# Tuning a nanobody against ADP-ribose pyrophosphatase

An asparagine on a loop of ADP-ribose pyrophosphatase from Alphaproteobacteria sits among polar and aromatic side chains of the starting nanobody. Nearby, the nanobody's CDR3 loop lies across target strands and reaches a cluster of glutamates. All structures here are computed models of the complex, and all binding outcomes are predictions drawn from them, not measurements.

Target sequence: MGPAVSGSFADSYLGKLRAVIGSRPVLMPGARVIVEDSAGRILLIRRGDMKLWGWPAGSGEIGQSIEDTARQELLEEAGLTAHRLVPVGFSSHPVDDRILYPNGDVLHAFAMIFHCTEWAGEPQADGHESLDVRWFAQDALPEDRTLAVSRTLGALQRYKATGGAFQLI

Starting nanobody: QLQLVESGGGLVQPGGSLRLSCEASGFTISDYENYWYRQAPGKQRELVAFINVFGNIKYADSVKGRFTISRDNAKNTVYLQMNSLRPEDTAIYYCVTGVPRGFFFNEYWGKGTPVTVSS

Predicted structure:
């Protein structure tokens, strides 16, 4: 990934926090977005040289609602402006949402999961944080994907199958 | 066109020195954390050293006092000065740059430069 389009890490909320607390574990609120088209395909983005497919997602910044975070991340990473975001679940698994960075920093993600079926724009990677953006059929997910792809898609499927029961995962 | 290109590897005798260079293009290295990893034949990759966005540096215990990571922002280049080399330092050395991004760690790897320490 090249330079951040929206600014450097040191200027971000997490970067500023790290300047003071170092590597101590933090809880980090954020958003994850499942974009689904009329054919039932879902949109994934490819990050960094690791070349793993994942959801449009990111952590919140001071001054943003979680819905603002979701909209911002979807626009930055996939080029889409969401018209409607439906909260379908929340991910805060003590193991699967625990992130250990290569520098030893630890983060536990607490992410609202949004479903989006109405948007403006065409899917487009930003060339920095997202290297590729692509539609996938739900039964033909890429093998080189994060654990969060399957976990989150399963939550959406259960949300639909249960008539809208909010999913804690 | 984001690239990391390592150079400076080669064959060296025990006790010798090498300086590895990692030149970045397409981005500014000081906005990122800069890492050196190495991988010996048949072993897992291991962290050697890093410098974070705040300038804090950490080394693996096996190289402390012998290796020095540094960067030259004007040349957009990260260095690894390796002194008092030992046969167990033989490996492919990888330059890696990255930074936390939300819930993720965005990272990019160079192709590696081989270092062989043998008499």
């Amino acid at each position: 990934m090249g330079p951040a389009v929206s600014g450097s890490f040191a200027d971000s909320y997490l970067g500023k926090l790290r300047a003071v607390i170092g590597s101590r574990p933090v809880l980090m609120p954020g958003a994850r977005v499942i974009v689904e088209d009329s054919a039932g395909r879902i949109l994934l983005i490819r990050r960094g040289d690791m070349k793993l497919w994942g959801w449009p997602a990111g952590s919140g910044e001071i001054g943003q609602s979680i819905e603002d975070t979701a909209r911002q991340e979807l626009l930055e990473e996939a080029g889409l402006t969401a018209h409607r975001l439906v909260p379908v679940g929340f991910s805060s698994h003590p193991v699967d949402d625990r992130i250990l960075y290569p520098n030893g920093d630890v983060l536990h993600a607490f992410a609202m999961i949004f479903h989006c079926t109405e948007w403006a724009g065409e899917p487009q990677a930003d060339g920095h944080e997202s290297l590729d953006v692509r539609w996938f059929a739900q039964d033909a997910l890429p093998e080189d994907r994060t654990l969060a792809v399957s976990r989150t898609l399963g939550a959406l499927q259960r949300y639909k199958a249960t008539g809208g029961a909010f999913q804690l995962i | 066109q984001l690239q990391l290109v390592e150079s400076g590897g080669g064959l060296v005798q025990p006790g010798g020195s090498l300086r590895l260079s990692c030149e970045a293009s397409g981005f500014t290295i000081s906005d990122y954390e800069n890492y050196w990893y190495r991988q010996a034949p048949g072993k897992q990759r291991e962290l050697v050293a890093f410098i974070n966005v705040f300038g804090n540096i950490k080394y693996a215990d096996s190289v402390k006092g012998r290796f020095t990571i540094s960067r030259d922002n004007a040349k957009n280049t990260v260095y690894l000065q390796m002194n008092s080399l030992r046969p167990e330092d033989t490996a492919i050395y990888y330059c890696v740059t990255g930074v936390p991004r939300g819930f993720f760690f965005n990272e990019y790897w160079g192709k590696g430069t081989p270092v062989t320490v043998s008499s």

Numbering is sequential along each chain, and residues belong to the binder unless marked as the target's. Each mutant is compared with the baseline, the best design so far.

## R101H + F103H

In CDR3, R101 forms salt bridges with target E73, E76 and E129. F103 rests on a largely nonpolar strand surface including target M28, G58, I99 and A109. Predicted binding is much weaker, and the baseline stands. No reliable pose emerges. Histidine is probably too short and weakly charged to replace arginine, or too polar to replace phenylalanine.

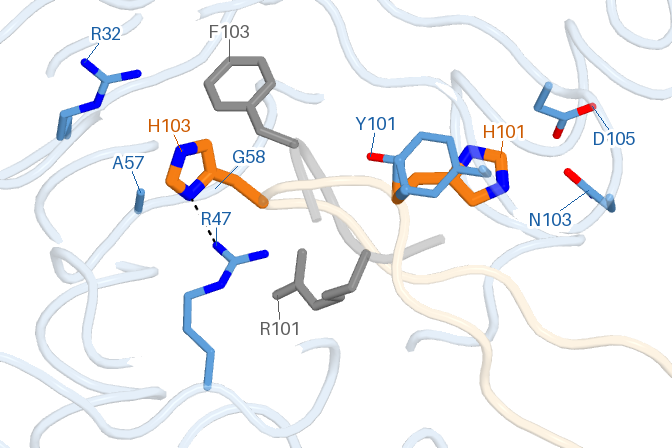
R101H + F103H, with old side chains gray, new ones orange and target residues, including R47, A57 and G58, blue. Throughout, dashed lines are the polar contacts of just the one model drawn; the text follows the consensus of the predictions, so the two can differ.

## N56R + R101K

N56 in CDR2 has no lasting contact, while R101 pairs with the target glutamates. These swaps are expected to help, and both enter the baseline. R56 hydrogen-bonds to target S23 and forms a salt bridge with target D105, while K101 keeps the bridge to target E129. The added charge pair is a plausible explanation, but either swap could be responsible.

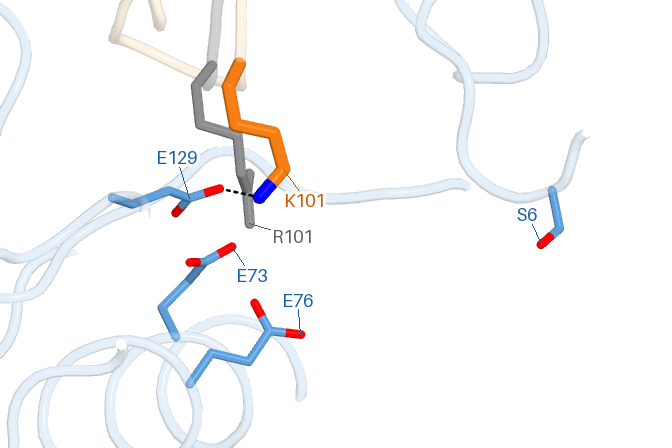
R101K beside target E73, E76 and E129.

## F50S + F104Y

F50 in CDR2 leans on target N103, and F104 in CDR3 on target R47 and A57. The mutant is predicted to be deleterious and is set aside. S50 loses touch with the target, and Y35 loses its hydrogen bond to the backbone of target N103. Y104 gains one to the backbone of target W55, apparently too little to offset a looser grip on the asparagine loop.

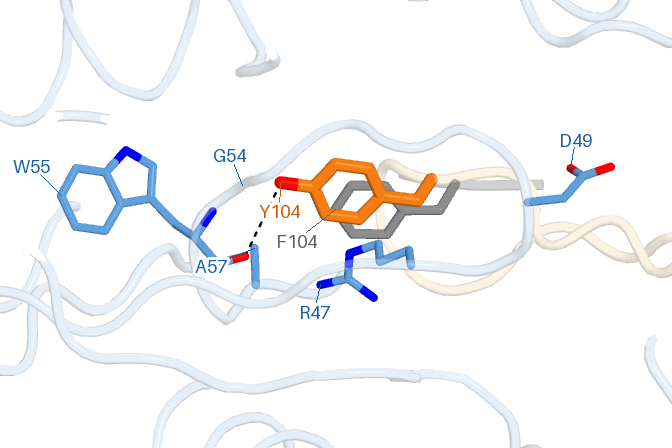
F104Y near target R47, W55 and A57.

## V99Y + F105P

In CDR3, V99 touches target F9. F105 lies against target Y101 and P102, and its backbone hydrogen-bonds to target D49. The pair is expected to hurt greatly and is dropped. The binder's placement becomes uncertain. Tyrosine may crowd target F9, while proline removes an aromatic ring and a backbone NH and may distort the loop.

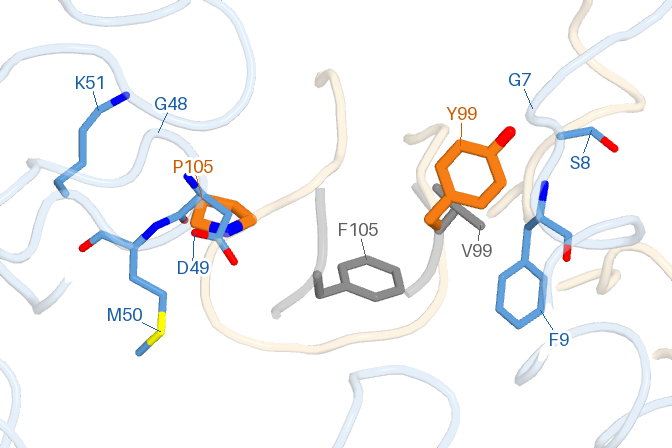
V99Y + F105P laid onto the baseline pose, near target F9 and D49.

## R56N + F104Y

R56 engages target S23 and D105, and F104 contacts target R47 and A57. Together the swaps are predicted to be roughly neutral, so the baseline stays. N56 gives up the arginine's contacts, while Y104 again bonds to the backbone of target W55. A gain may cancel a loss, or both swaps may matter little.

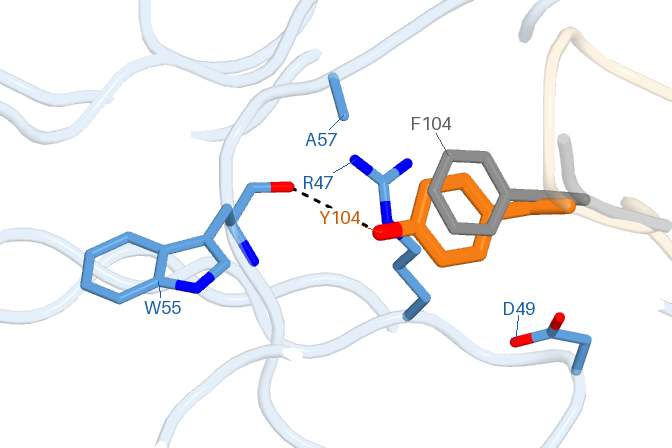
F104Y among target R47, D49, W55 and A57.

## G102V + F104D

The backbone of G102 in CDR3 hydrogen-bonds to target Y101, and F104 meets target R47 and A57. Predicted binding is far weaker, and neither swap is kept. D104 forms salt bridges with target R47 and K51, but V102 settles on strand residues that F103 covers in the baseline, including target M28 and G58. The loop seems to have shifted, at a cost the new charge pairs cannot repay.

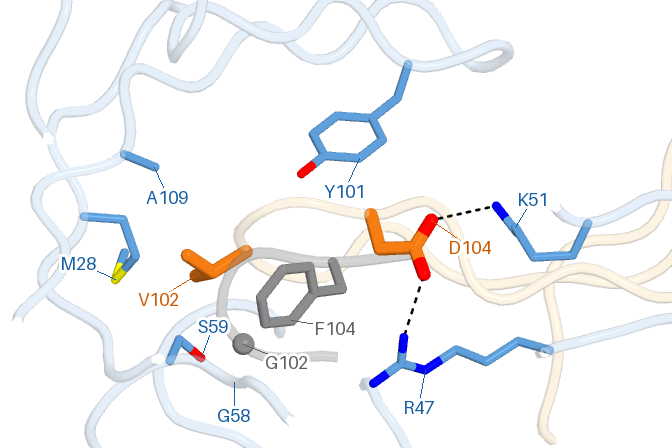
G102V + F104D near target M28, R47 and K51, with the old binder laid onto the new pose.

## F50Y + K101R

F50 contacts target N103, and K101 pairs with target E129. These swaps are predicted to be strongly deleterious and are discarded. Yet Y50 adds a hydrogen bond to the backbone of target N103, and R101 retains the salt bridge. The contacts do not explain the loss.

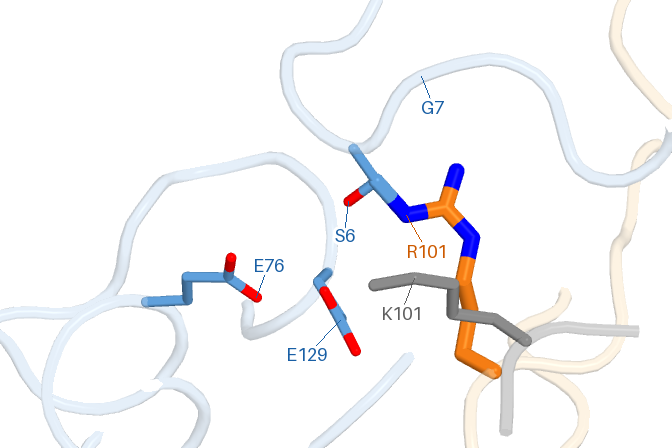
K101R beside target E76 and E129.

## F50N + F103S

F50 rests against target N103, while F103 covers the nonpolar strands. The mutant is expected to hurt binding severely, leaving the baseline in place. With no dependable pose to inspect, the likeliest reason is that small polar side chains cannot replace the surface buried by one or both rings.

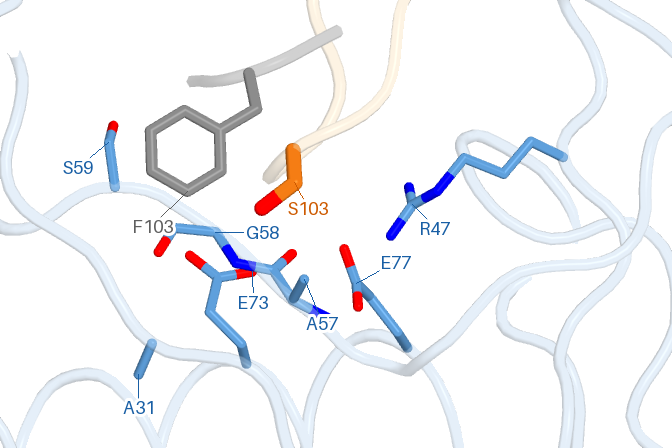
F103S laid onto the baseline pose, near target A57, G58 and S59.

## F104W + E107Y

F104 sits against target R47 and A57, whereas E107, late in CDR3, only grazes target D49. Predicted binding is much weaker, so both swaps are rejected. The model settles on no clear arrangement. Tryptophan may be too bulky here, though an effect of Y107 cannot be excluded.

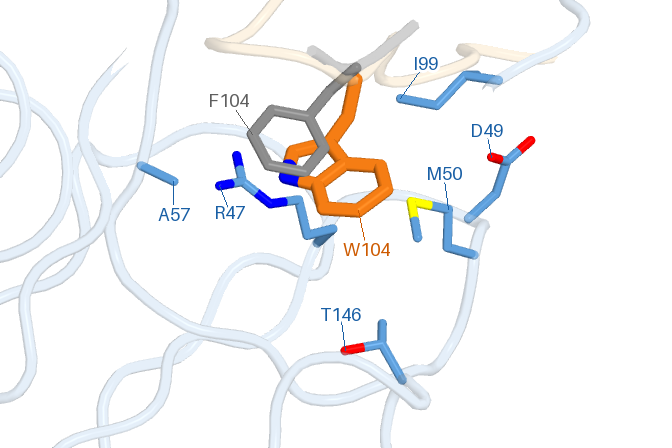
F104W near target R47, D49 and A57.

## E33D + N52T

E33 in CDR1 touches and hydrogen-bonds to target N103, while N52 in CDR2 has no stable partner. The pair is predicted to be beneficial and is carried forward. D33 keeps the hydrogen bond, T52 brushes the same asparagine, and R56 gains a bond to its backbone. The shorter acid may let the target loop fit more snugly, although neither swap is tested alone.

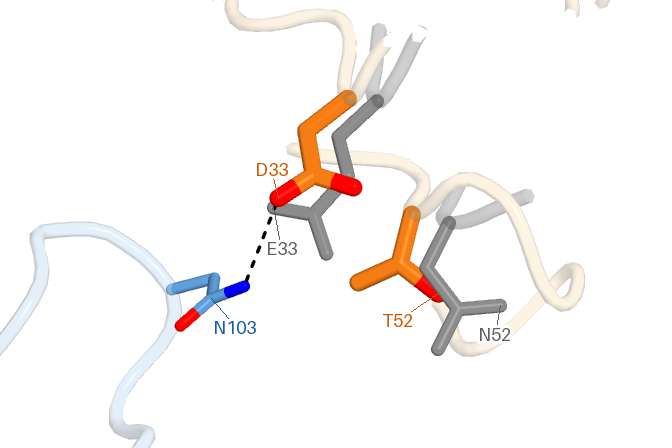
E33D + N52T around target N103.

## P100I + F105T

P100 in CDR3 nestles against target F9 and Y101, and F105 against target Y101 and P102. A large loss of binding is predicted, and the baseline is unchanged. No trustworthy pose results. Losing proline's rigidity may loosen CDR3, and threonine probably cannot cover what the ring did.

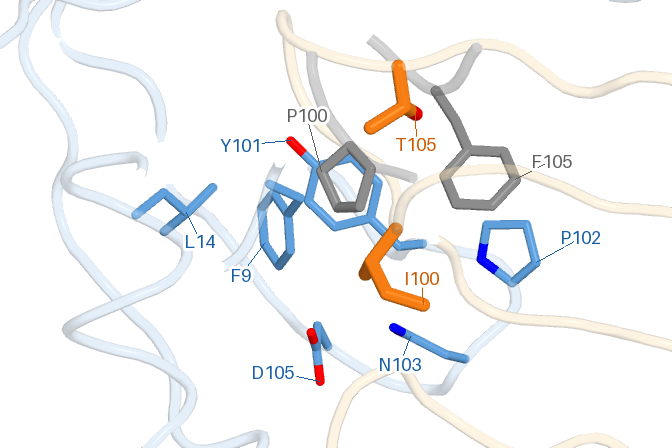
P100I + F105T laid onto the baseline pose, near target F9, Y101 and P102.

## Y35S + R56Q

Y35 in CDR1 lies on target P102 and N103, R56 reaches target S23 and D105, and both hydrogen-bond to the backbone of target N103. The swaps are expected to hurt substantially and are not kept. Neither S35 nor Q56 holds a contact, which suggests that the shorter side chains release the target loop.

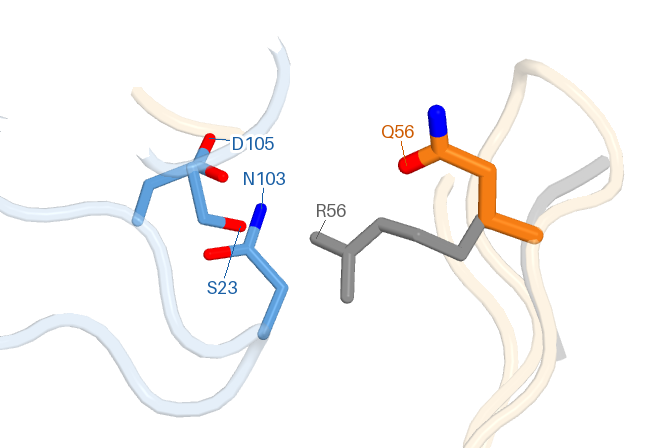
R56Q near target S23, N103 and D105.

## D33L + F105L

D33 hydrogen-bonds to target N103, and F105 covers target Y101 and P102. This mutant is predicted to be highly deleterious and is dropped. Its binding geometry is unresolved. A leucine side chain cannot hydrogen-bond at position 33, and at 105 it may fit the target's rings less well than flat phenylalanine.

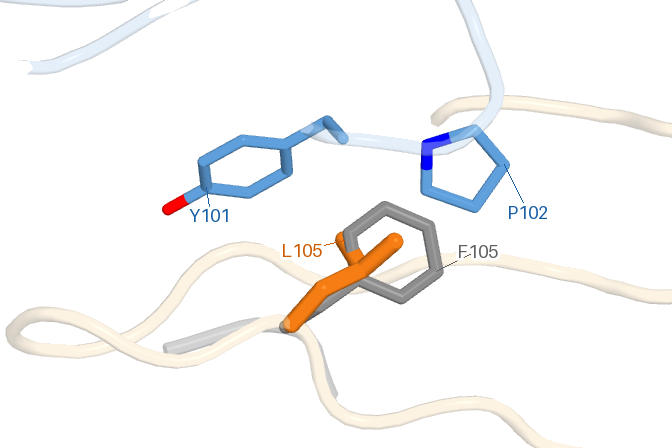
F105L beside target Y101 and P102.

## D33S + Y35N

D33 and Y35 both hold target N103, with Y35 also touching target P102. Predicted binding is far weaker, so the baseline remains. No convincing pose is found. Both replacements can form hydrogen bonds, so polarity alone seems insufficient, and reach, charge or ring packing probably matters too.

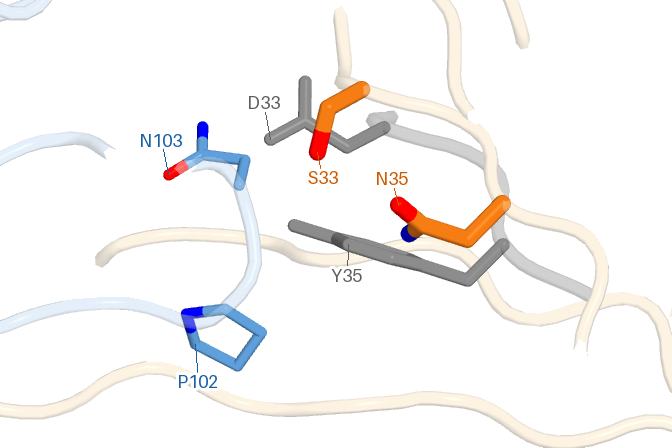
D33S + Y35N beside target P102 and N103.

## T28A + N106R

T28 in CDR1 makes no persistent contact, and N106 in CDR3 only skims target E129. Predicted binding is stronger, and this mutant becomes the baseline. R106 lies against target H128 and takes over the salt bridge to target E129 from K101. F104 gains contact with target I45 and E77, and P100 with target L14. Since A28 still has no partner, the arginine is the likelier contributor, though its effect is not isolated.

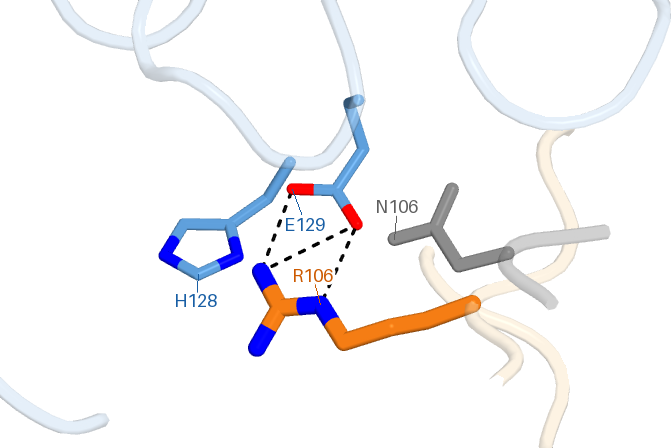
N106R beside target H128 and E129.

## F50L + R106K

F50 touches target N103, and R106 engages target H128 and E129. The swaps are expected to hurt and are not adopted. L50 still meets the asparagine, but K106 scarcely reaches target E129, and the recently gained contacts of P100 and F104 disappear. Arginine's longer reach and flat charged group may suit this spot better than lysine's amine, though L50 could also contribute.

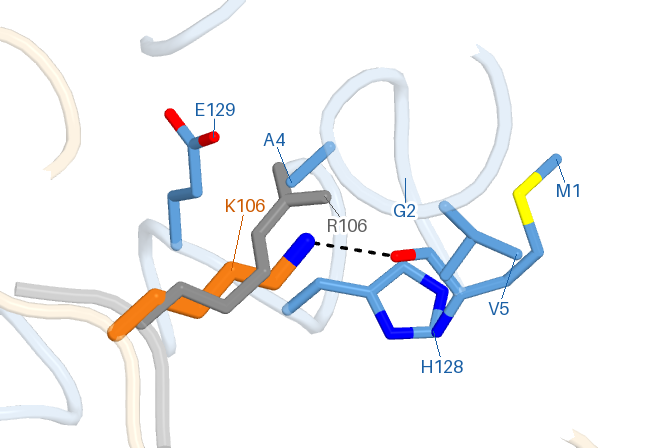
R106K near target H128 and E129.

## The final design and what the target wants

The best design carries T28A + E33D + N52T + N56R + R101K + N106R, and its predicted binding is much stronger than that of the starting nanobody.

Final nanobody: QLQLVESGGGLVQPGGSLRLSCEASGFAISDYDNYWYRQAPGKQRELVAFITVFGRIKYADSVKGRFTISRDNAKNTVYLQMNSLRPEDTAIYYCVTGVPKGFFFREYWGKGTPVTVSS

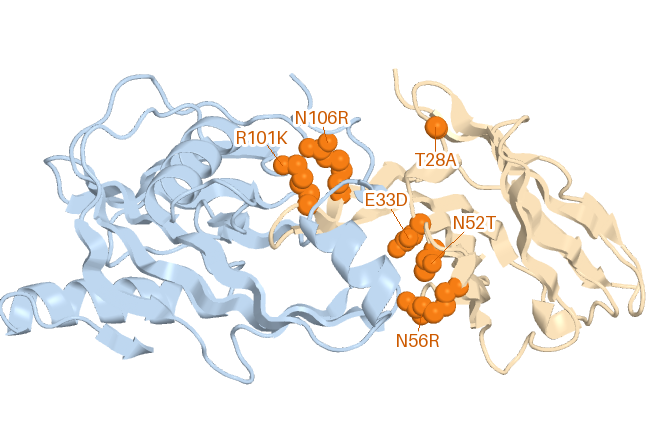
The final complex, with the target pale blue, the binder pale orange and side chains that differ from the start as orange spheres.

The predictions favor a largely nonpolar CDR3 core: F103 on the target strands, F104 against target R47, and F105 on target Y101 and P102. V99 and P100 meet target F9, and G102 probably preserves the loop's shape. In CDR2, F54, which is never varied, rests on helical target residues including A10 and R18.

Around target N103, they favor hydrogen bonds from D33 and Y35 with packing from Y35 and F50. Positive side chains face the target's acids: K101 at target E76, R106 at target E129, and R56 at target D105, although the separate value of R56 is uncertain.

Because the swaps come in pairs, individual blame is tentative. Still, the predictions argue against small or polar replacements for the interface rings, extra bulk at positions 99 and 102, tryptophan at 104, and adding or removing proline in CDR3. They favor new charge pairs at the edge of the interface that leave its aromatic core intact.